Tuning a nanobody against a bacterial cyclic nucleotide-binding protein

The starting design is a nanobody of 125 residues with no well-defined resting place on its target, a bacterial cyclic nucleotide-binding domain-containing protein. Every structure and binding effect described here is computed, not measured.

Target sequence: MNHNSKATDDNYPGRAQKPQQVQGKALSIMNEQYAEIIKEFPLFRGFTLHGAKLLLECGEVKEYSPGEVVLNEGDSPTFVLLVLTGEMQVFIERQGRDLVLTDASPGTILGELAVLCGMPRSASVRALEGSAVLQWSATDFRDLLLRDVFLSERIFRESLRTLIEKERSLIDSLSRAQAGRNPGG

Starting nanobody: EVQLVESGGGLVQPGGSLRLSCAASGFNFGIHVIAWFRQAPGKEREGVSGILVIIGRTYYADSVKGRFTISSDNAKNTVYLQMNSLRPEDTAVYYCARGKTGSLRPLRPENFDYWGKGTLVTVSS

Predicted complex (target, then binder):
């Protein structure tokens, strides 16, 4: 009964390819669905559907198969990822073994600190299951933050929160190690 | 209001087939994991199969792989579980559930926020 007109249908006209009309419509539908996913993430609270679609237009959606490595420790930081669906795992390699640091669920941004600070990747990332991500080039990500003060503030705040929590954890561990070195307490 | 309504349960002989339906309403069907769980008397609720429509991915528990097929009809906001080669151990109440995230990691009840009332499947020996 409802034959809803989709405002984003057939709106990928910049390419001269023959399957582009069908491909453009499929991409428009996918972008609308991914935009709805993005709006549900806490980091993007308050974004309109239009704002979320702009985030997608600034980047590229990529899919990864289970076990596929997405970021390699030590690489130059040329892009940033937002996990849309699936699950990722952050790990490092030491002494020939993978040491898992954390998992990354939908709504997590990965690789942003290395890009913002101009430093090599500090860890590797792999897909734990079939996953979709929104990928921005480092340049496009920086440009996005310059143009969107709300997003920029939220990303920097979350980055600082993470670093502070890690710092406190390290301070707690150091304090326990120092107390243990002094046997009388 | 989020609703999940199961149907299609019933009594079937071993080796038979049933098709369960889960009609979803009140949310964006295509961006959430929709999964089937089952609970036999005296047993813990266990994940059976799940689907995430937006990326076209499915999950099956090892115990049902090759016998059960999950699918969707997006126009009707409905997920189906085709159950073939049914065994007495498949007897359970089957529940449809919606995932909190778009992850198809091992189906655990704590990762699902909305549940249907369930539909009984009995496979007589």
């Amino acid at each position: 009964m409802n034959h809803n007109s989709k405002a984003t249908d057939d709106n990928y006209p910049g390419r001269a390819q023959k399957p582009q009309q069908v491909q453009g419509k499929a991409l428009s539908i996918m972008n609308e669905q991914y935009a709805e996913i993005i709006k549900e993430f806490p980091l993007f609270r308050g974004f309109t559907l239009h704002g979320a679609k702009l985030l997608l237009e600034c980047g590229e959606v990529k899919e990864y198969s289970p076990g596929e490595v997405v970021l390699n420790e030590g690489d130059s930081p040329t892009f940033v990822l937002l996990v849309l669906t699936g699950e990722m795992q952050v790990f490092i390699e030491r002494q020939g073994r993978d040491l898992v640091l954390t998992d990354a669920s939908p709504g997590t941004i990965l690789g942003e600190l290395a890009v913002l600070c101009g430093m090599p990747r500090s860890a590797s990332v792999r897909a734990l299951e079939g996953s979709a991500v929104l990928q921005w080039s480092a340049t496009d990500f920086r440009d996005l933050l310059l143009r969107d003060v709300f997003l920029s503030e939220r990303i920097f705040r979350e980055s600082l929160r993470t670093l502070i929590e890690k710092e406190r954890s390290l301070i707690d561990s150091l304090s326990r190690a120092q107390a243990g070195r002094n046997p009388g307490g | 209001e989020v609703q999940l309504v199961e149907s299609g349960g019933g009594l079937v002989q071993p080796g038979g087939s049933l098709r369960l339906s889960c009609a979803a309403s009140g949310f964006n069907f295509g961006i959430h994991v929709i999964a089937w769980f089952r609970q036999a008397p005296g047993k813990e609720r266990e994940g059976v199969s799940g689907i995430l429509v937006i990326i076209g991915r499915t999950y099956y528990a090892d115990s049902v792989k090759g016998r059960f097929t999950i699918s969707s009809d997006n126009a009707k906001n409905t997920v189906y579980l085709q159950m073939n080669s049914l065994r007495p151990e498949d007897t359970a109440v089957y529940y449809c559930a919606r995932g909190k995230t778009g992850s198809l990691r091992p189906l655990r009840p704590e990762n699902f926020d909305y549940w249907g009332k369930g539909t009984l499947v009995t496979v007589s020996s």

Residues are numbered sequentially along each chain, without an antibody numbering scheme, and belong to the nanobody unless identified as the target's. Each trial mutates the baseline, the best design so far, and is judged against it.

Would skipping the trial with valine in place of Ile31, leucine in place of Ile54 and valine in place of Ile55 mean missing a better binder?

Prediction: No, binding is expected to decline. These mutations trim or reshape hydrophobic side chains in CDR1 and CDR2. Neither version can be placed reliably on the target, so contacts cannot explain the difference.

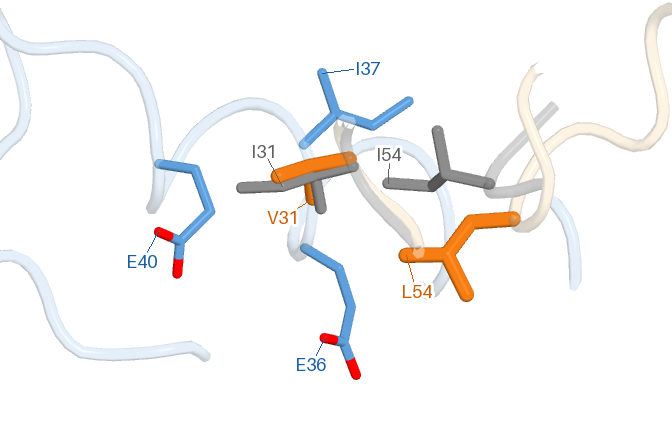
Leu54 and Val31 near target Glu36, Ile37 and Glu40, with the old binder overlaid on the new pose, old side chains gray, new ones orange and target residues blue. The close-ups each come from a single predicted structure, whose polar contacts are dashed; a bond that most other predictions lack is treated as absent in the text.

Which way does affinity move with valine in place of Ile31, threonine in place of Ile54 and isoleucine in place of Arg57?

Prediction: Downward; modeled affinity drops. CDR1 loses a little bulk, while CDR2 gains a hydroxyl and loses a positive charge. There is still no dependable interface to interpret, and the starting design remains the baseline.

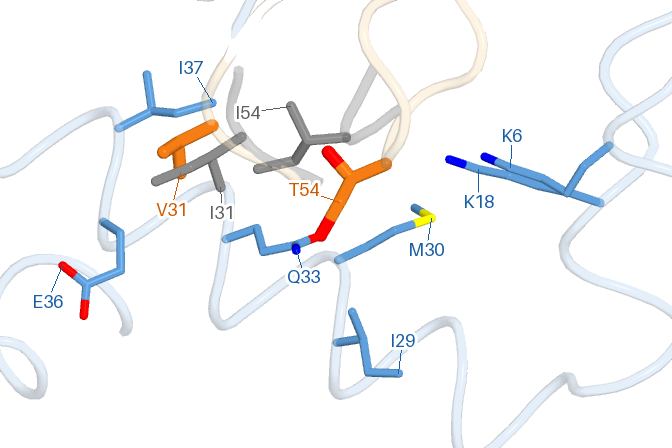
Thr54 and Val31 near target Met30, Gln33 and Ile37, with the old binder overlaid on the new pose.

Do valine in place of Gly30 and phenylalanine in place of Gly102 tend to improve or spoil binding?

Prediction: They greatly improve modeled binding, and a definite pose emerges. In CDR3, Phe102 nestles against target Ile37, Glu40, Phe41, Thr85 and Pro106, while its backbone hydrogen-bonds to that of target Gly86. In CDR1, Val30 rests against target Pro19 and Gln33. The aromatic ring plausibly fills a largely hydrophobic hollow that glycine cannot, although the two mutations are not tested separately. Both enter the baseline.

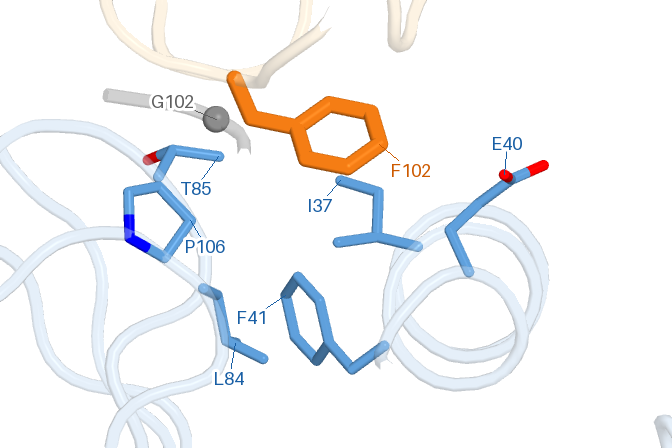
Phenylalanine in place of Gly102, among target Ile37, Glu40, Phe41, Leu84, Thr85 and Pro106.

Do glycine in place of Asn28 and glutamine in place of Ser103 reduce affinity?

Prediction: Yes, computed affinity falls sharply, and the pose becomes uncertain. In the baseline, Asn28 in CDR1 hydrogen-bonds to target Gln33 and Glu36, while Ser103 in CDR3 lies against target Gly86 and hydrogen-bonds to target Glu129. Glycine has no side chain to offer, and glutamine may be too long for the serine's niche.

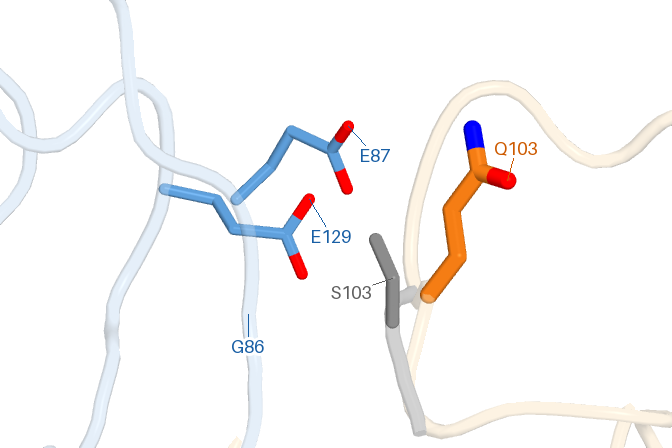
Glutamine in place of Ser103, overlaid on the earlier pose beside target Gly86, Glu87 and Glu129.

If we pass over histidine in place of Ile31 and tyrosine in place of Gly56, do we miss a better binder?

Prediction: No, binding is expected to be far weaker. Ile31 lies along a target helix, touching its Gln33, Glu36 and Ile37, and Gly56 in CDR2 just brushes target Ala16 and Lys18. The variant has no settled placement. Polar histidine may fit the helix poorly, or tyrosine may crowd a spot that suits glycine.

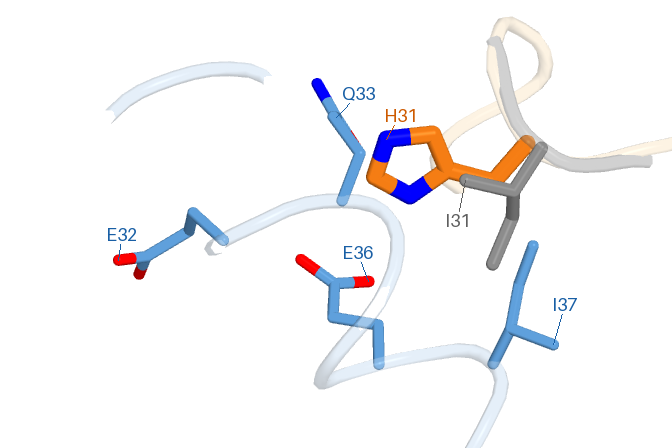
Histidine in place of Ile31, overlaid on the earlier pose beside target Gln33, Glu36 and Ile37.

In which direction do histidine in place of Phe102 and asparagine in place of Leu104 shift affinity?

Prediction: Steeply downward in the model, with no reliable pose left. Histidine keeps a ring but is smaller and more polar, probably a poor match for target Ile37, Phe41 and Pro106. Leu104 hydrogen-bonds to target Glu129 through its backbone, so the part asparagine plays is harder to read.

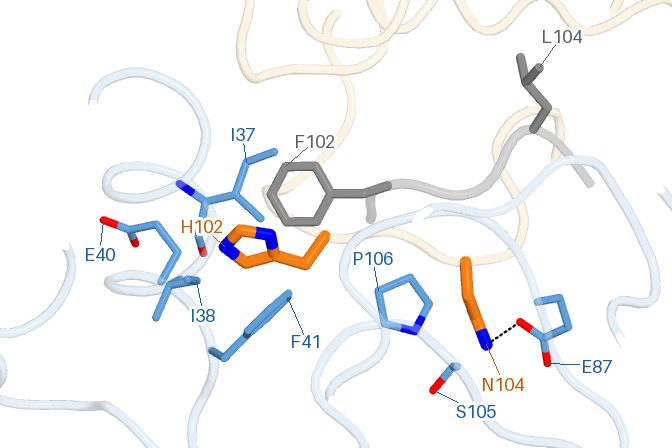
His102 and Asn104 with target Ile37, Phe41, Glu87 and Pro106.

Are aspartate in place of Thr101 and arginine in place of Ser103 likely to help or harm binding?

Prediction: They badly harm computed binding, leaving the placement unclear. Thr101 in CDR3 only grazes target Pro106, whereas Ser103 fits against the target's Gly86 and Glu129. Arginine might seem a natural partner for glutamate, but its bulk may outweigh the attraction. The new charge at position 101 could also contribute.

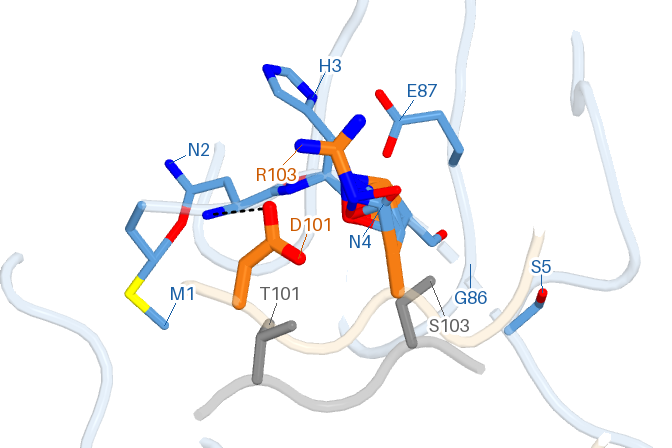
Arg103 and Asp101 with target Met1 through Ser5, Gly86 and Glu87.

Does affinity fall with valine in place of Ile31, valine in place of Ile55 and leucine in place of Phe102?

Prediction: Yes, predicted affinity falls a long way, and the pose loses definition. Three contacting side chains shrink together: Ile31 on the target helix, Ile55 against target Ser131, and Phe102 in its hollow. All stay hydrophobic, which suggests that size and shape matter as well as greasiness.

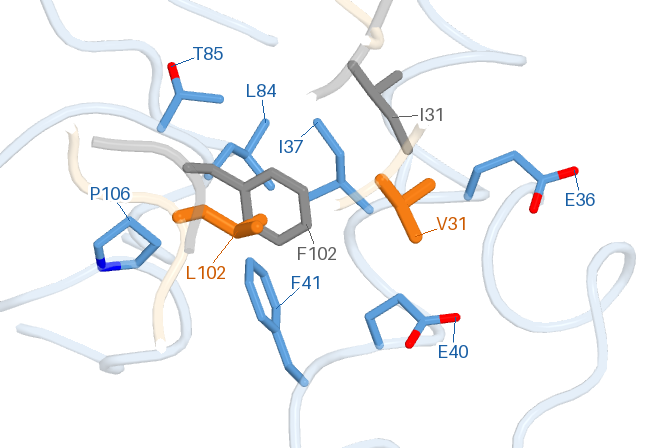
Leu102 and Val31 with target Glu36, Ile37, Phe41, Thr85 and Pro106.

Would leaving out the trial with glutamine in place of Ile54 and tryptophan in place of Thr101 cost us a better binder?

Prediction: No, modeled binding is much worse, and no clear pose survives. Ile54 sits against target Gln33 and Tyr34, where a polar amide may be a poor substitute for hydrocarbon. Tryptophan also brings considerable bulk next to Phe102 and could disturb that loop.

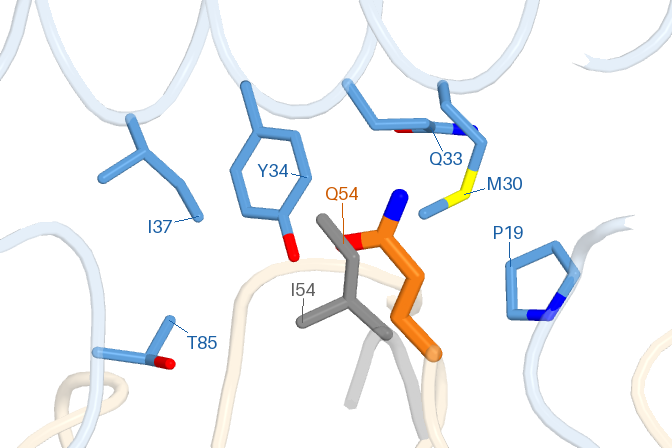
Glutamine in place of Ile54, overlaid on the earlier pose near target Met30, Gln33, Tyr34 and Ile37.

Where does affinity go with lysine in place of Ile54 and glycine in place of Ile55?

Prediction: Far downward in the model, with the nanobody's position unresolved. These isoleucines give CDR2 a nonpolar surface against target Gln33, Tyr34 and Ser131. Lysine brings a charge that may be costly to bury, while glycine removes a side chain and may loosen the loop.

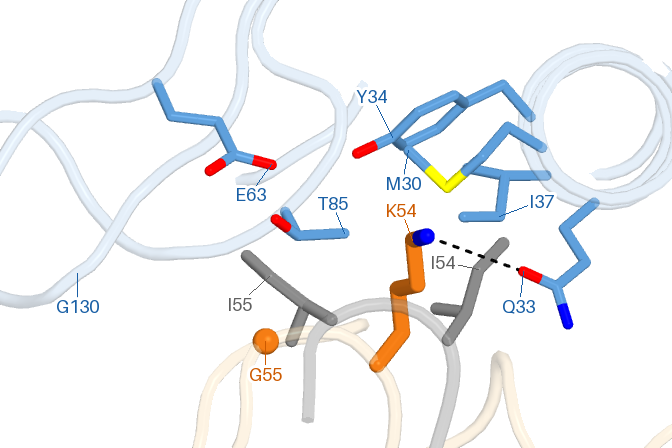
Lys54 and Gly55 with target Gln33, Tyr34, Glu63 and Gly130.

Should we expect threonine in place of Arg57 and methionine in place of Thr58 to improve or spoil binding?

Prediction: They improve predicted binding, and the pose shifts. Arg57 leans on target Gly130, which Thr57 only skims. Thr58 lightly touches target Pro13 and Gly14, while Met58 finds no consistent partner. These local contacts do not explain the gain, though shedding the long, charged arginine may let CDR2 settle differently. Both mutations join the baseline.

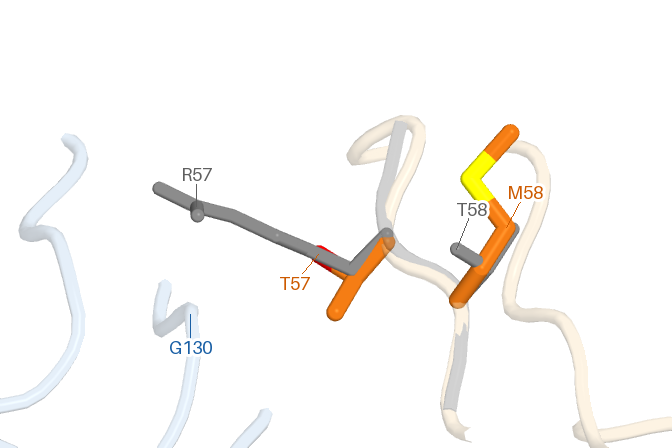
Thr57 and Met58 with target Gly130, the old binder overlaid on the new pose.

Do tyrosine in place of Phe102 and valine in place of Ser103 lower affinity?

Prediction: Yes, expected affinity is far lower, and the pose is no longer trustworthy. Tyrosine adds a hydroxyl to the ring that sits by target Ile37 and Phe41. Valine removes the hydroxyl with which Ser103 now hydrogen-bonds to both target Glu87 and Glu129. Either change could mismatch the polarity of its surroundings.

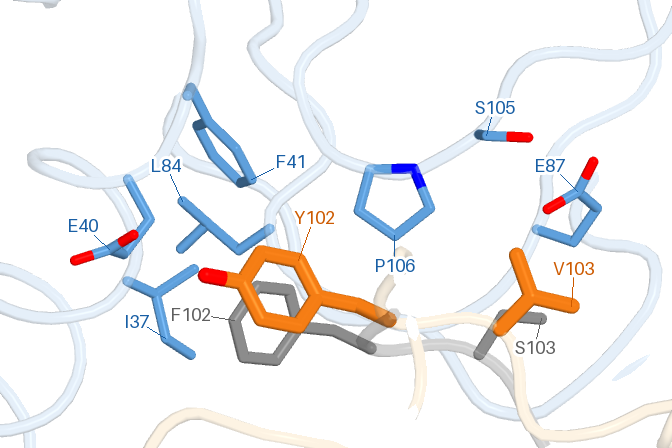
Tyr102 and Val103 with target Ile37, Glu40, Phe41, Glu87 and Pro106.

Suppose we skip leucine in place of Phe29, phenylalanine in place of Leu107 and glycine in place of Glu110. Do we miss a better binder?

Prediction: No, computed binding is about the same. None of the original residues, one in CDR1 and two in CDR3, touches the target consistently, and among the replacements only Phe107 brushes it, at target Tyr12. The pose shifts, bringing Tyr59 against target Asn11 and Tyr12 and forming a backbone hydrogen bond between Tyr60 and target Asn11. Meanwhile, Asn28 loses its bonds to target Gln33 and Glu36, and Val30 leaves target Gln33. Gains and losses may cancel, and the baseline stands.

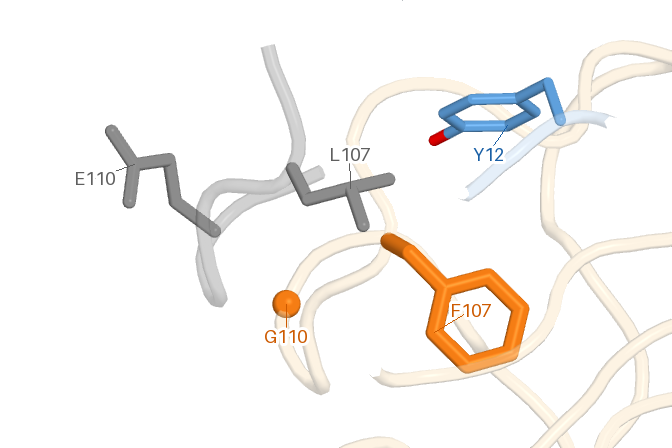
Phe107 and Gly110 with target Tyr12.

Which way do methionine in place of Leu52 and isoleucine in place of Leu104 move affinity?

Prediction: Neither way; modeled affinity is roughly unchanged. Position 52 in CDR2 meets target Thr85 with either side chain. Ile104 keeps the backbone hydrogen bond to target Glu129 and adds some packing against it. These conservative mutations seem tolerated together, but they are not carried forward.

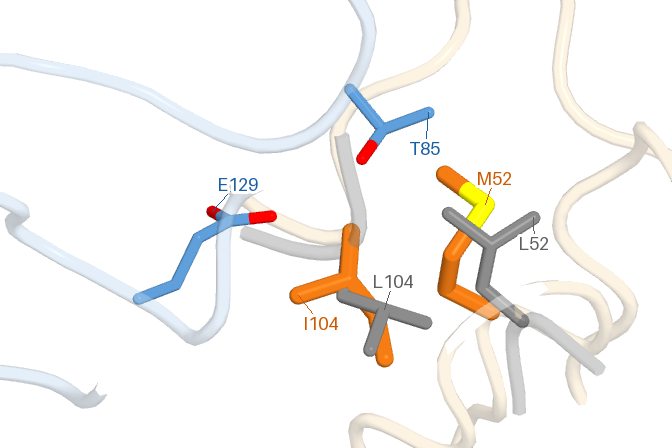
Ile104 and Met52 with target Thr85 and Glu129.

Is binding helped or hurt by serine in place of Val30, arginine in place of Thr57 and leucine in place of Phe102?

Prediction: Predicted binding is severely hurt, and no convincing pose remains. Serine replaces a nonpolar contact with target Gln33, arginine returns near target Gly130, and leucine removes the ring from the hollow. An earlier baseline holds a clear pose with Arg57, so suspicion falls more on the other two mutations.

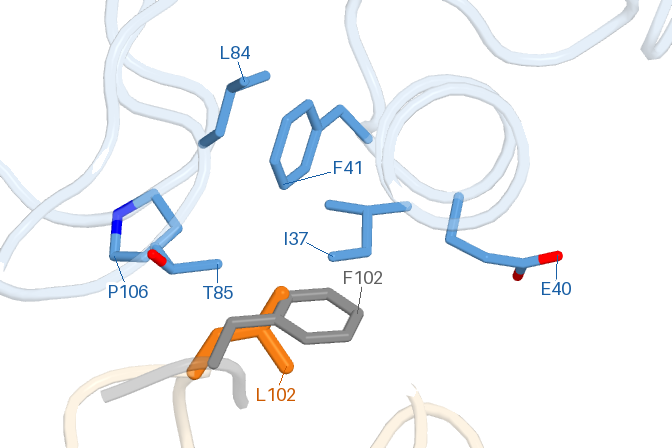
Leucine in place of Phe102, with target Ile37, Glu40, Phe41, Thr85 and Pro106.

Is affinity reduced by histidine in place of Thr57, asparagine in place of Ser103 and phenylalanine in place of Leu104?

Prediction: Yes, computed affinity is greatly reduced, and the placement becomes doubtful. Thr57 makes only glancing contact with target Gly130, and Leu104 bonds through its backbone. Ser103 is closely surrounded by target Gly86, Glu87, Pro106 and Glu129, so even polar asparagine may be too large, although all three positions gain bulk.

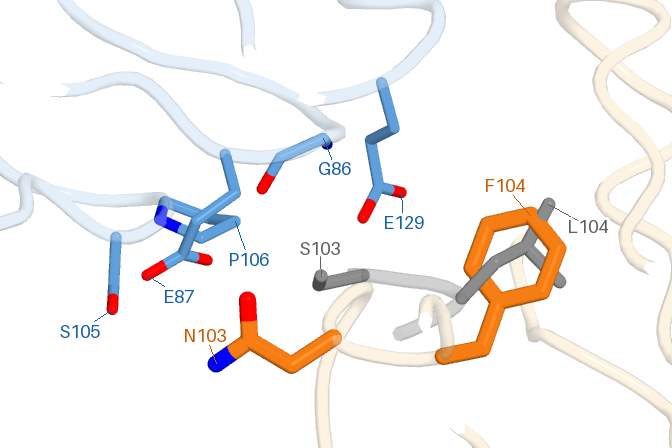
Asn103 and Phe104 overlaid on the earlier pose beside target Gly86, Glu87, Pro106 and Glu129.

Would passing over leucine in place of Phe29, proline in place of Val53 and phenylalanine in place of Leu107 mean missing a better binder?

Prediction: Yes, binding is expected to improve, and all three mutations are kept. None of these positions contacts the target steadily before or after, so the effect appears indirect. The pose shifts, Thr57 gains a hydrogen bond to the backbone of target Gly130, and Asn28 releases target Gln33 and Glu36. Proline may stiffen CDR2 in a useful shape. It cannot take sole credit, because the earlier trial with Leu29 and Phe107 also changes Glu110.

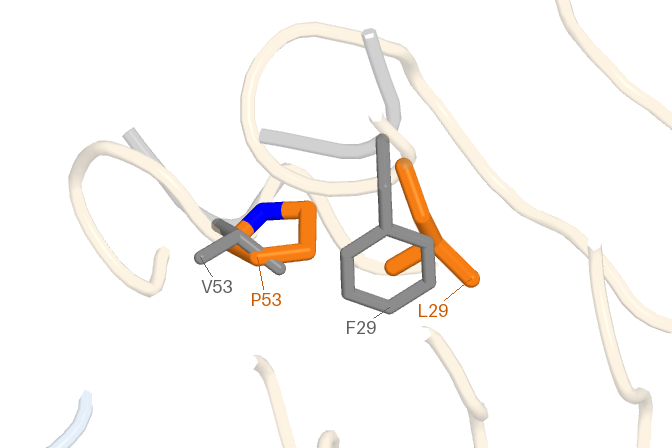
Pro53 and Leu29, with the old binder overlaid on the new pose and no target residue close enough to draw.

This last design is the best overall and is predicted to bind far better than the start, with a well-defined interface. It carries Leu29, Val30, Pro53, Thr57, Met58, Phe102 and Phe107.

Final nanobody: EVQLVESGGGLVQPGGSLRLSCAASGFNLVIHVIAWFRQAPGKEREGVSGILPIIGTMYYADSVKGRFTISSDNAKNTVYLQMNSLRPEDTAVYYCARGKTFSLRPFRPENFDYWGKGTLVTVSS

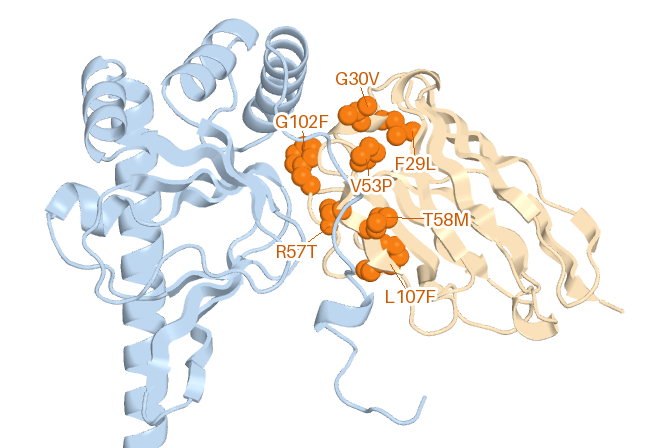
The whole final complex, with the target pale blue, the nanobody pale orange and side chains that differ from the start shown as orange spheres.

What does this target want from a binder? In CDR3, the predictions favor phenylalanine at 102, against target Ile37, Phe41 and Pro106, followed by a small hydrogen-bond donor, Ser103, for target Gly86, Glu87 and Glu129. The backbones of Leu104 and Arg105 also bond to target Glu129, and both residues rest against target Tyr12.

Around that core, the predictions favor aliphatic side chains: Ile31 and Ile54 on the target helix around its Gln33, Leu52 on target Thr85, and Ile55 against target Glu63, Gly130 and Ser131. Compact, polar Thr57 bonds to target Gly130. Backbone hydrogen bonds join Gly56, Met58 and Tyr60 to target Ala16, Gly14 and Asn11 respectively, while framework Asp62 and Lys65 add bonds to target Asn11 and Asp10. The bonds from Asn28 appear dispensable.

The predictions argue against replacing Phe102, enlarging Ser103, or making the isoleucines at 31, 54 and 55 smaller or more polar. Because every trial combines mutations, these warnings rest on recurring patterns, with no single mutation tested alone.